# Side-chain swaps in a nanobody against an IPExxxVDY family protein

Target, an IPExxxVDY family protein from a Flavobacteriaceae bacterium: MSQIVSLNVPKHIISHSETDDFGEIIAIHCSLEPFDLAFKINSLLGIRLIRSNHDISFKKSEERYMAYSFEPDLNGPLIYLYSNSFIKSHVIKDSGLLFDHQTTEMFLIPELKQADFIIKYVDEKKTVDSFIKSLSLLKEIYSCYRVKKTKIKSKQNLIL

Starting nanobody, numbered sequentially along the chain: QVQLQESGGGLVQPGGSLRLSCAASGSGFRVDEAGWYRQTPGNQRELVATIESDGTTNYADSLKGRFTISRENAENTVYLQMNSLKPEDTAIYYCKYLVTDDDGHLGAYWGQGTQVTVSS

Backbone model:
């Protein structure tokens, strides 16, 4: 009853903007699996990124992108971590090989297809540069940088 | 976007010297800090040296006097001169850049690393 409405209200408030101009977008180049990266970020920063109950998906598409969120009850940044790529495998039936495979790579943010992960970072205190400096201490992150939001047409896909 | 290209690593005998370089390519950014780090298997990546945009340098205490960091601002290249090399200097050496783009956005970038091996 009211508890279900309470859970929806926080998520609705966080994602209510149609333009999605709040917060900053960070591109991350990293070879870890999403769970491992989330774990290392949690350890480094003492935060609690929790995997979303549902992967990000789109109508009439097989694409699925893992997402993690940190939404503290009181003061603090809202942090959303997304995997950026999805790999679909196809079996090639007419080849001379027993099980020949073809793969197709799809992206949550195609304008940033070189990035393995995307972070949306929302903080009224403008602490994003401090956050990037901290992330850069993880040896598994080859690079991390803020991106210009006006050059990312697909930023609406960051729907948490 | 910034791309880093490291070079200058290799095999050298104890007492020898190597000069590592790391060039940052791309446009629309300024370098706030550049540096070198190193890592051996099973250990954390450790600082070797940094150089800031104003020329201020920092070195790991154990490496003072043997290693010198410098930069060429016109080419966005940082160098590490390593003298009197010892077997314990064997490691993968990584460059790191902190940059600010024309929009004022911070980015951090690591090179892919270059192997330095000191052995007879």
């Amino acid at each position: 009853m009211s508890q279900i409405v309470s859970l929806n209200v926080p998520k609705h408030i966080i994602s209510h903007s149609e333009t999605d101009d709040f917060g900053e977008i960070i591109a991350i180049h990293c070879s870890l699996e999403p769970f491992d990266l989330a774990f290392k970020i949690n350890s480094l920063l003492g935060i609690r990124l929790i995997r979303s109950n549902h992967d990000i998906s789109f109508k009439k598409s097989e694409e699925r992108y893992m997402a993690y969120s940190f939404e503290p009850d009181l003061n603090g940044p809202l942090i959303y971590l997304y995997s950026n790529s999805f790999i679909k495998s196809h079996v090639i039936k007419d080849s001379g090989l027993l099980f020949d495979h073809q793969t197709t790579e799809m992206f949550l943010i195609p304008e940033l297809k070189q990035a393995d992960f995307i972070i949306k970072y929302v903080d009224e205190k403008k602490t994003v540069d401090s956050f990037i400096k901290s992330l850069s201490l993880l040896k598994e992150i080859y690079s991390c940088y803020r991106v210009k939001k006006t050059k990312i047409k697909s930023k609406q896909n960051l729907i948490l | 976007q910034v791309q880093l290209q490291e070079s200058g690593g290799g095999l050298v005998q104890p007492g020898g010297s190597l000069r590592l370089s790391c060039a940052a390519s791309g446009s629309g950014f300024r370098v706030d800090e550049a540096g070198w780090y190193r890592q051996t298997p099973g250990n954390q990546r450790e600082l070797v040296a940094t150089i800031e945009s104003d020329g201020t340098t920092n070195y790991a205490d154990s490496l003072k006097g043997r290693f010198t960091i410098s930069r060429e601002n016109a080419e966005n290249t940082v160098y590490l001169q390593m003298n009197s090399l010892k077997p314990e200097d064997t490691a993968i050496y990584y460059c790191k850049y902190l940059v600010t783009d024309d929009d004022g956005h911070l980015g951090a970038y690591w090179g892919q690393g270059t192997q330095v091996t000191v052995s007879s």

All structures, and all judgments of whether a swap helps, harms or preserves binding, are computed rather than measured.

## Trial 1: p.His105Ala

His105, in the binder's CDR3 loop, rests against target Arg146 and hydrogen-bonds to it. The swap to alanine is predicted to strengthen binding greatly, and the variant becomes the parent sequence, the basis for subsequent swaps.

Ala105 still touches Arg146, and the backbone of binder Gly104 gains a hydrogen bond to that arginine. The histidine's own bond is evidently dispensable, and its removal may let the loop settle differently.

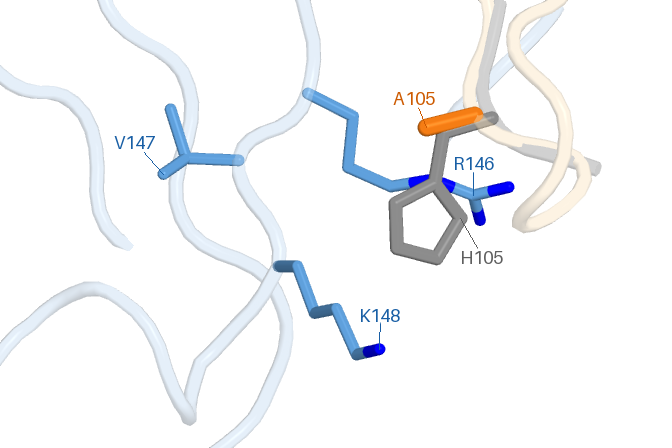
p.His105Ala near target Arg146, Val147 and Lys148, with the old side chain gray, the new one orange and target residues blue. Here and below, any dashes link polar atoms that lie close in one sampled model; the discussion ignores those that don't recur across predictions.

## Trial 2: p.Tyr109Pro

Binder Tyr109, in CDR3, lies against Ser143 and Tyr145 of a target strand. With proline here, predicted binding is sharply reduced, and the parent sequence stays.

The model finds no reliable docked arrangement. Proline removes the aromatic surface and constrains the backbone between binder Ala108 and Trp110, which form main-chain hydrogen bonds with target Cys144 and Tyr142. Either effect could be responsible.

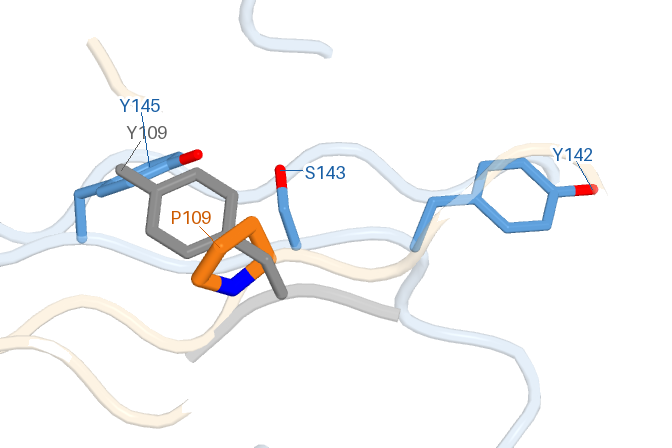
p.Tyr109Pro beside target Tyr142, Ser143 and Tyr145.

## Trial 3: p.Gly104Gln/p.Tyr109Gly

In CDR3, Gly104 bonds through its backbone to target Arg146, while Tyr109 covers target Ser143 and Tyr145. The double swap is computed to be highly unfavorable and is dropped.

The variant cannot be placed with confidence. Glycine at 109 leaves nothing to cover the strand, and glutamine at 104 may restrict the loop's turn, but their effects cannot be separated.

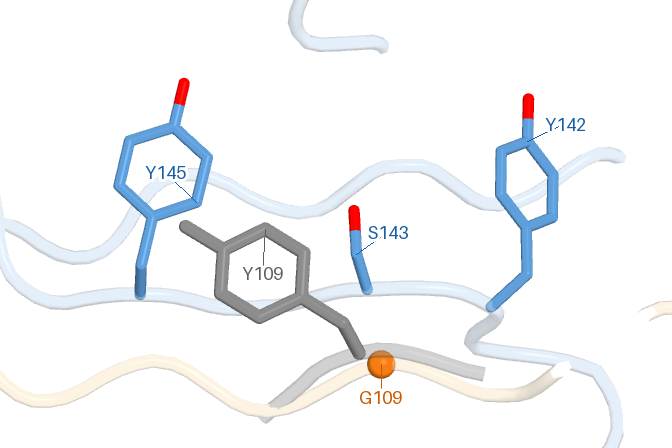
p.Tyr109Gly with target Tyr142, Ser143 and Tyr145.

## Trial 4: p.Gly28Ser/p.Leu98Lys/p.Ala105Val

Gly28 in CDR1 has no lasting contact with the target. In CDR3, Leu98 leans on target Lys133 and Ala105 on target Arg146. This variant is much less likely to bind, by the model, and is set aside.

No dependable complex emerges. Lysine at 98 would bring like charge toward Lys133, and valine adds a branch close to the loop's backbone. Both are plausible liabilities, though neither is isolated.

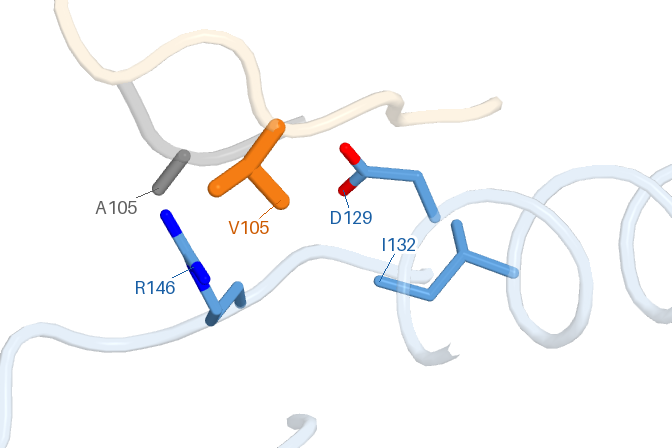
p.Ala105Val, shown with target Asp129, Ile132 and Arg146.

## Trial 5: p.Asp103Pro/p.Gly107Tyr/p.Tyr109His

Binder Asp103 forms a salt bridge with target Lys148, Gly107 grazes target Cys144 and Tyr145, and Tyr109 lies over target Ser143 and Tyr145. Together, these CDR3 swaps are predicted to weaken binding severely, so none is kept.

The binding mode becomes uncertain. Loss of the charge pair, bulk at 107 and a smaller, more polar ring at 109 could all contribute.

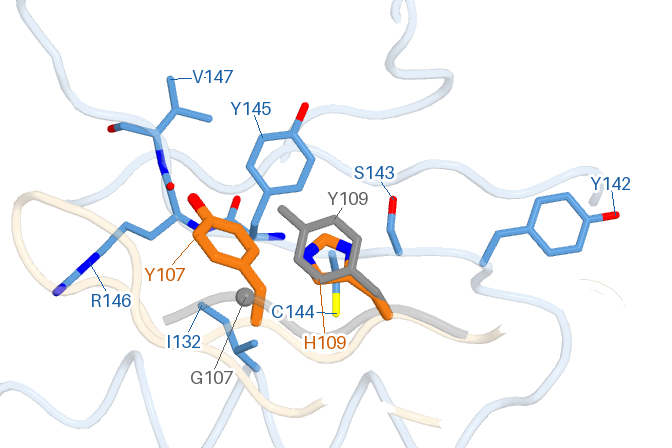
p.Tyr109His and p.Gly107Tyr, laid onto the earlier design's pose, with target Ile132 and the stretch from Tyr142 to Val147.

## Trial 6: p.Gly107Ala

Binder Gly107 only brushes target Cys144 and Tyr145. Adding a methyl group greatly reduces predicted binding, and glycine is retained.

The model again fails to settle on a complex. Because the swap stands alone, it suggests that this position needs either the close approach or the backbone angles that glycine allows. A residue with little contact can still be hard to replace.

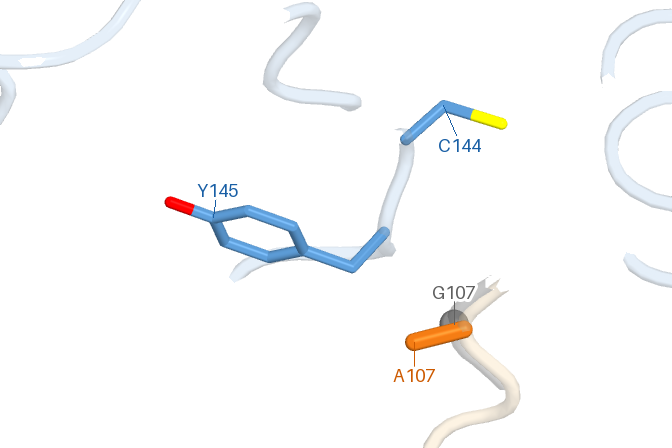
p.Gly107Ala next to target Cys144 and Tyr145.

## Trial 7: p.Ala105Thr

The methyl group of binder Ala105 sits against target Arg146. Threonine in its place is computed to be strongly unfavorable, leaving the parent sequence unchanged.

Thr105 still touches Arg146, so the contacts do not explain the loss. Its branching at the β-carbon may suit the local backbone poorly.

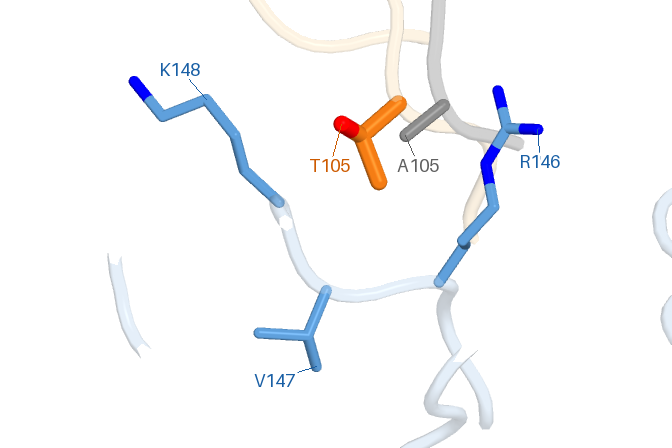
p.Ala105Thr with target Arg146, Val147 and Lys148.

## Trial 8: p.Asp102Glu/p.Ala105Tyr

Asp102 in CDR3 makes no persistent target contact, and Ala105 reaches only target Arg146. Predicted binding is improved, and both swaps enter the parent sequence.

Tyr105 extends along Arg146 to Val147 and Lys148 in the adjoining target loop, although binder Gly104 loses its hydrogen bond to Arg146. Glu102 remains unengaged. An aromatic ring suits the long hydrocarbon stems of arginine and lysine, making tyrosine the likelier contributor, but it is not tested alone.

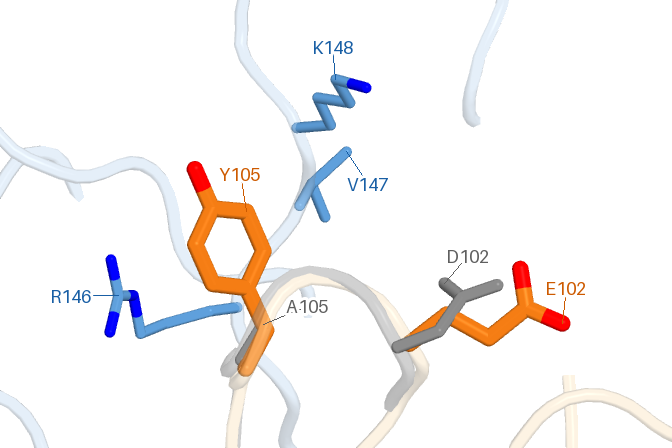
p.Ala105Tyr and p.Asp102Glu, shown with target Arg146, Val147 and Lys148.

## Trial 9: p.Tyr105Trp

Binder Tyr105 spans target Arg146, Val147 and Lys148. With tryptophan, the nanobody is far less likely to bind, by the model, and tyrosine stays.

Trp105 touches the same residues, and new contacts join binder Gln39 to target Lys139 and binder Ala108 to target Ser136. However, binder Leu106 loses both its contact with target Ile132 and its main-chain hydrogen bond to Arg146. The larger ring probably displaces this neighbor.

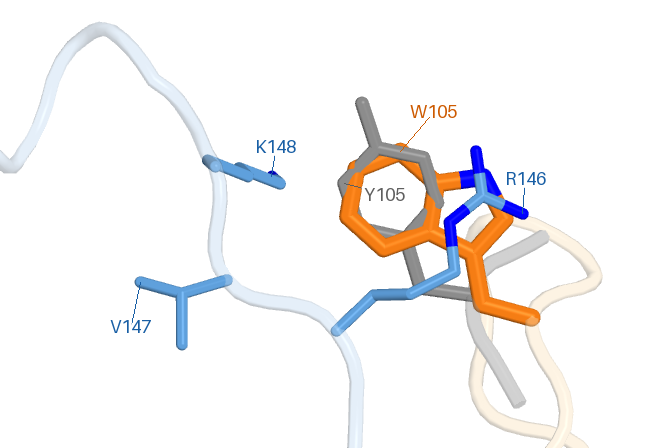
p.Tyr105Trp beside target Arg146, Val147 and Lys148.

## Trial 10: p.Leu98Phe/p.Val99Thr/p.Tyr109Trp

In the current parent sequence, CDR3 residues Leu98 and Val99 make no consistent target contact, while Tyr109 rests on target Ser143 and Tyr145. The combination is predicted to strengthen binding, and all three swaps are carried forward.

Phe98 reaches Lys133 and Ser136 on the target helix, Trp109 keeps the tyrosine's partners, and Thr99 stays unengaged. Broader aromatic cover of the helix, the strand or both may explain the gain, but no single swap can be credited.

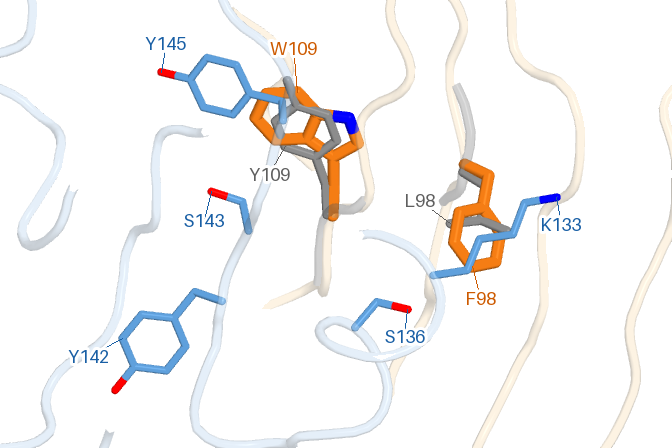
p.Tyr109Trp and p.Leu98Phe with target Lys133, Ser136, Tyr142, Ser143 and Tyr145.

## Trial 11: p.Thr100Leu/p.Tyr105Thr

Thr100 in CDR3 has no regular partner on the target, whereas Tyr105 lies along target Arg146, Val147 and Lys148. Predicted binding falls steeply, and the pair is discarded.

Leu100 gains no stable contact, and Thr105 touches only Arg146. The shorter reach is a likely cause, and threonine at 105 is also unfavorable on its own in trial 7.

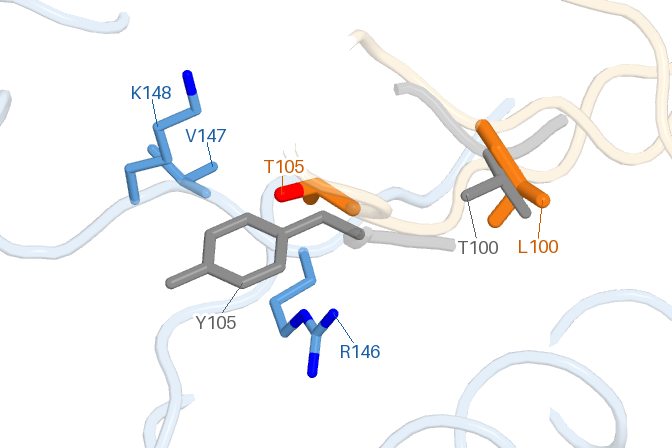
p.Tyr105Thr and p.Thr100Leu, shown with target Arg146, Val147 and Lys148.

## Trial 12: p.Tyr105Trp/p.Ala108Asn

Binder Tyr105 covers target Arg146 through Lys148, and Ala108 pairs its backbone with that of target Cys144. These swaps are computed to be very unfavorable and are not adopted.

The docking is unresolved. Tryptophan at 105 already fares poorly alone, so the cost of asparagine is unclear, though it may crowd the space between the target's strand and helix.

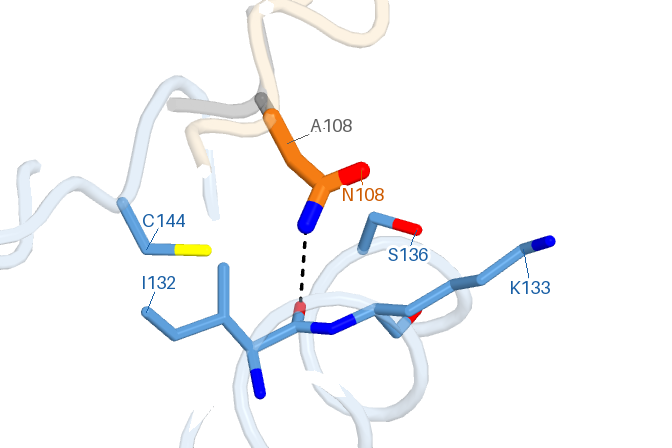
p.Ala108Asn with target Ile132, Lys133, Ser136 and Cys144.

## Trial 13: p.Leu106Phe/p.Gly107Asp

Binder Leu106 nestles against Asp129, Ile132 and Lys133 of the target helix while its backbone bonds to that of target Arg146. Gly107 skims target Cys144 and Tyr145. The variant is predicted to bind much more weakly, and the parent sequence stands.

No trustworthy pose results. Since even alanine is poorly tolerated at 107, aspartate could account for the loss, leaving phenylalanine's effect unknown.

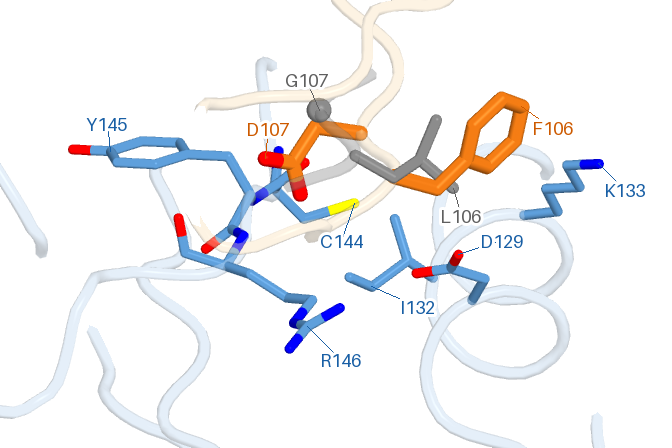
p.Leu106Phe and p.Gly107Asp, laid onto the earlier design's pose, with target Asp129, Ile132, Lys133, Cys144, Tyr145 and Arg146.

## Trial 14: p.Tyr105Val/p.Leu106Ile/p.Trp109Tyr

Binder Tyr105 contacts target Arg146 through Lys148, Leu106 links the target helix to Arg146, and Trp109 covers target Ser143 and Tyr145. By the model, this variant is far less likely to bind, and it is not kept.

Its position on the target is undetermined. Tyrosine at 109 is compatible with earlier parent sequences, so suspicion falls mainly on the adjacent β-branched residues at 105 and 106.

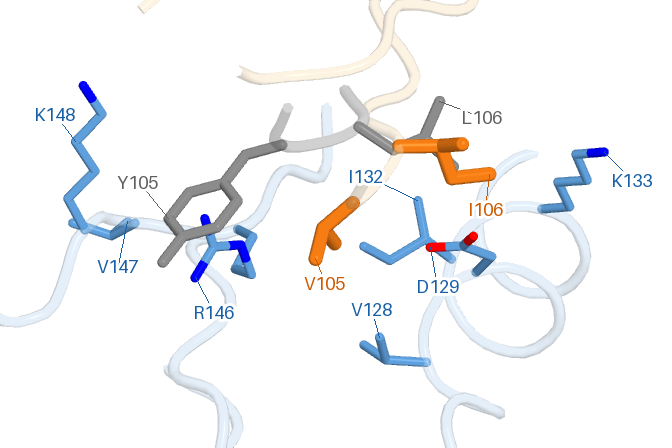
p.Leu106Ile and p.Tyr105Val with target Val128, Asp129, Ile132, Lys133, Arg146, Val147 and Lys148.

## Trial 15: p.Gly104Glu/p.Trp109Leu

Binder Gly104 now makes only glancing contact with target Arg146, and Trp109 lies across target Ser143 and Tyr145. Predicted binding is greatly reduced, so both original residues stay.

Glu104 forms no stable contact despite the nearby positive charges, and Leu109 keeps Ser143 but loses Tyr145. Losing that aromatic contact probably matters, though replacing the glycine may also be costly.

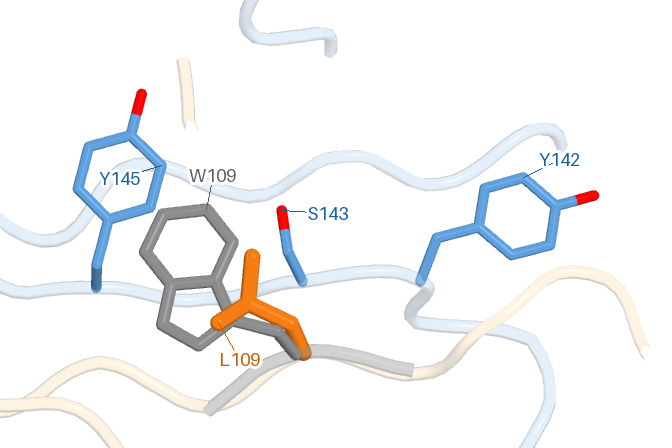
p.Trp109Leu beside target Tyr142, Ser143 and Tyr145.

## Trial 16: p.Lys96Leu/p.Asp103Gln/p.Leu106Gln

In CDR3, Lys96 hydrogen-bonds to target Ser136, including its backbone, and Asp103 pairs with target Lys148. Leu106 sits against target Asp129, Ile132 and Lys133. The three swaps are computed to be strongly unfavorable and are left behind.

Leu96 scarcely reaches Ser136, and Gln103 touches Lys148 without a salt bridge. Gln106 keeps the main-chain bond to target Arg146 but contacts only Asp129 on the helix. A new salt bridge between binder Glu33 and target Lys133 apparently cannot offset the combined losses.

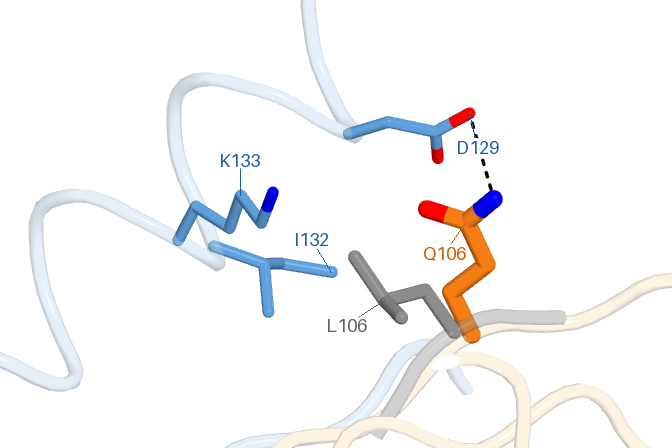
p.Leu106Gln with target Asp129, Ile132 and Lys133.

## The resulting design

The best design overall comes from trial 10: QVQLQESGGGLVQPGGSLRLSCAASGSGFRVDEAGWYRQTPGNQRELVATIESDGTTNYADSLKGRFTISRENAENTVYLQMNSLKPEDTAIYYCKYFTTDEDGYLGAWWGQGTQVTVSS

It carries p.Leu98Phe/p.Val99Thr/p.Asp102Glu/p.His105Tyr/p.Tyr109Trp. Its interface is modelled with confidence, and its predicted binding is greatly improved over the start.

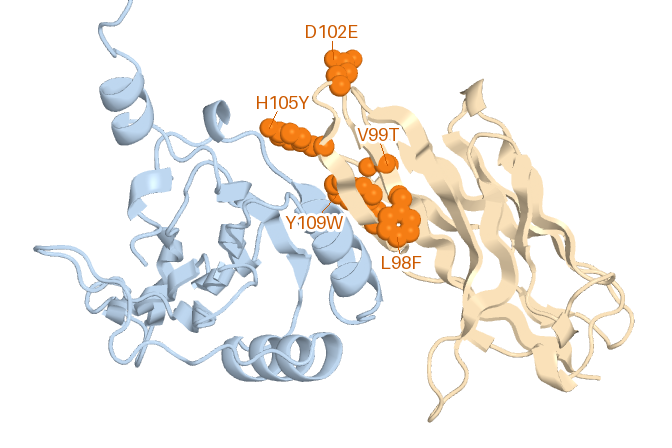
The final complex, with the target pale blue, the binder pale orange and side chains that differ from the start as orange spheres.

## What this target wants from a binder

The predictions favor a CDR3 that runs along the target strand and also covers the neighboring helix. Binder Leu106, Ala108 and framework Trp110 form main-chain hydrogen bonds with target Arg146, Cys144 and Tyr142, respectively. Framework Gln1 and Arg45 add contacts with target Tyr145 and Lys139.

Along the strand, the favored binder has glycine at 107 and tryptophan or tyrosine at 109, over target Ser143 and Tyr145. At 105, alanine does well, and the best design has tyrosine reaching target Arg146 through Lys148, beside the salt bridge from binder Asp103 to Lys148. Facing the helix, it has hydrophobic Leu106 against target Ile132, aromatic Phe98 against target Lys133 and Ser136, and Lys96 donating hydrogen bonds to Ser136. Support for the side chains at 96, 98, 103 and 106 comes only from combined swaps.

The clearest things to avoid in the binder, by these predictions, are even a methyl group at 107, proline at 109, and threonine or tryptophan at 105. Valine at 105, smaller residues at 109 and replacements for Gly104 are also suspect, although they appear only alongside other swaps.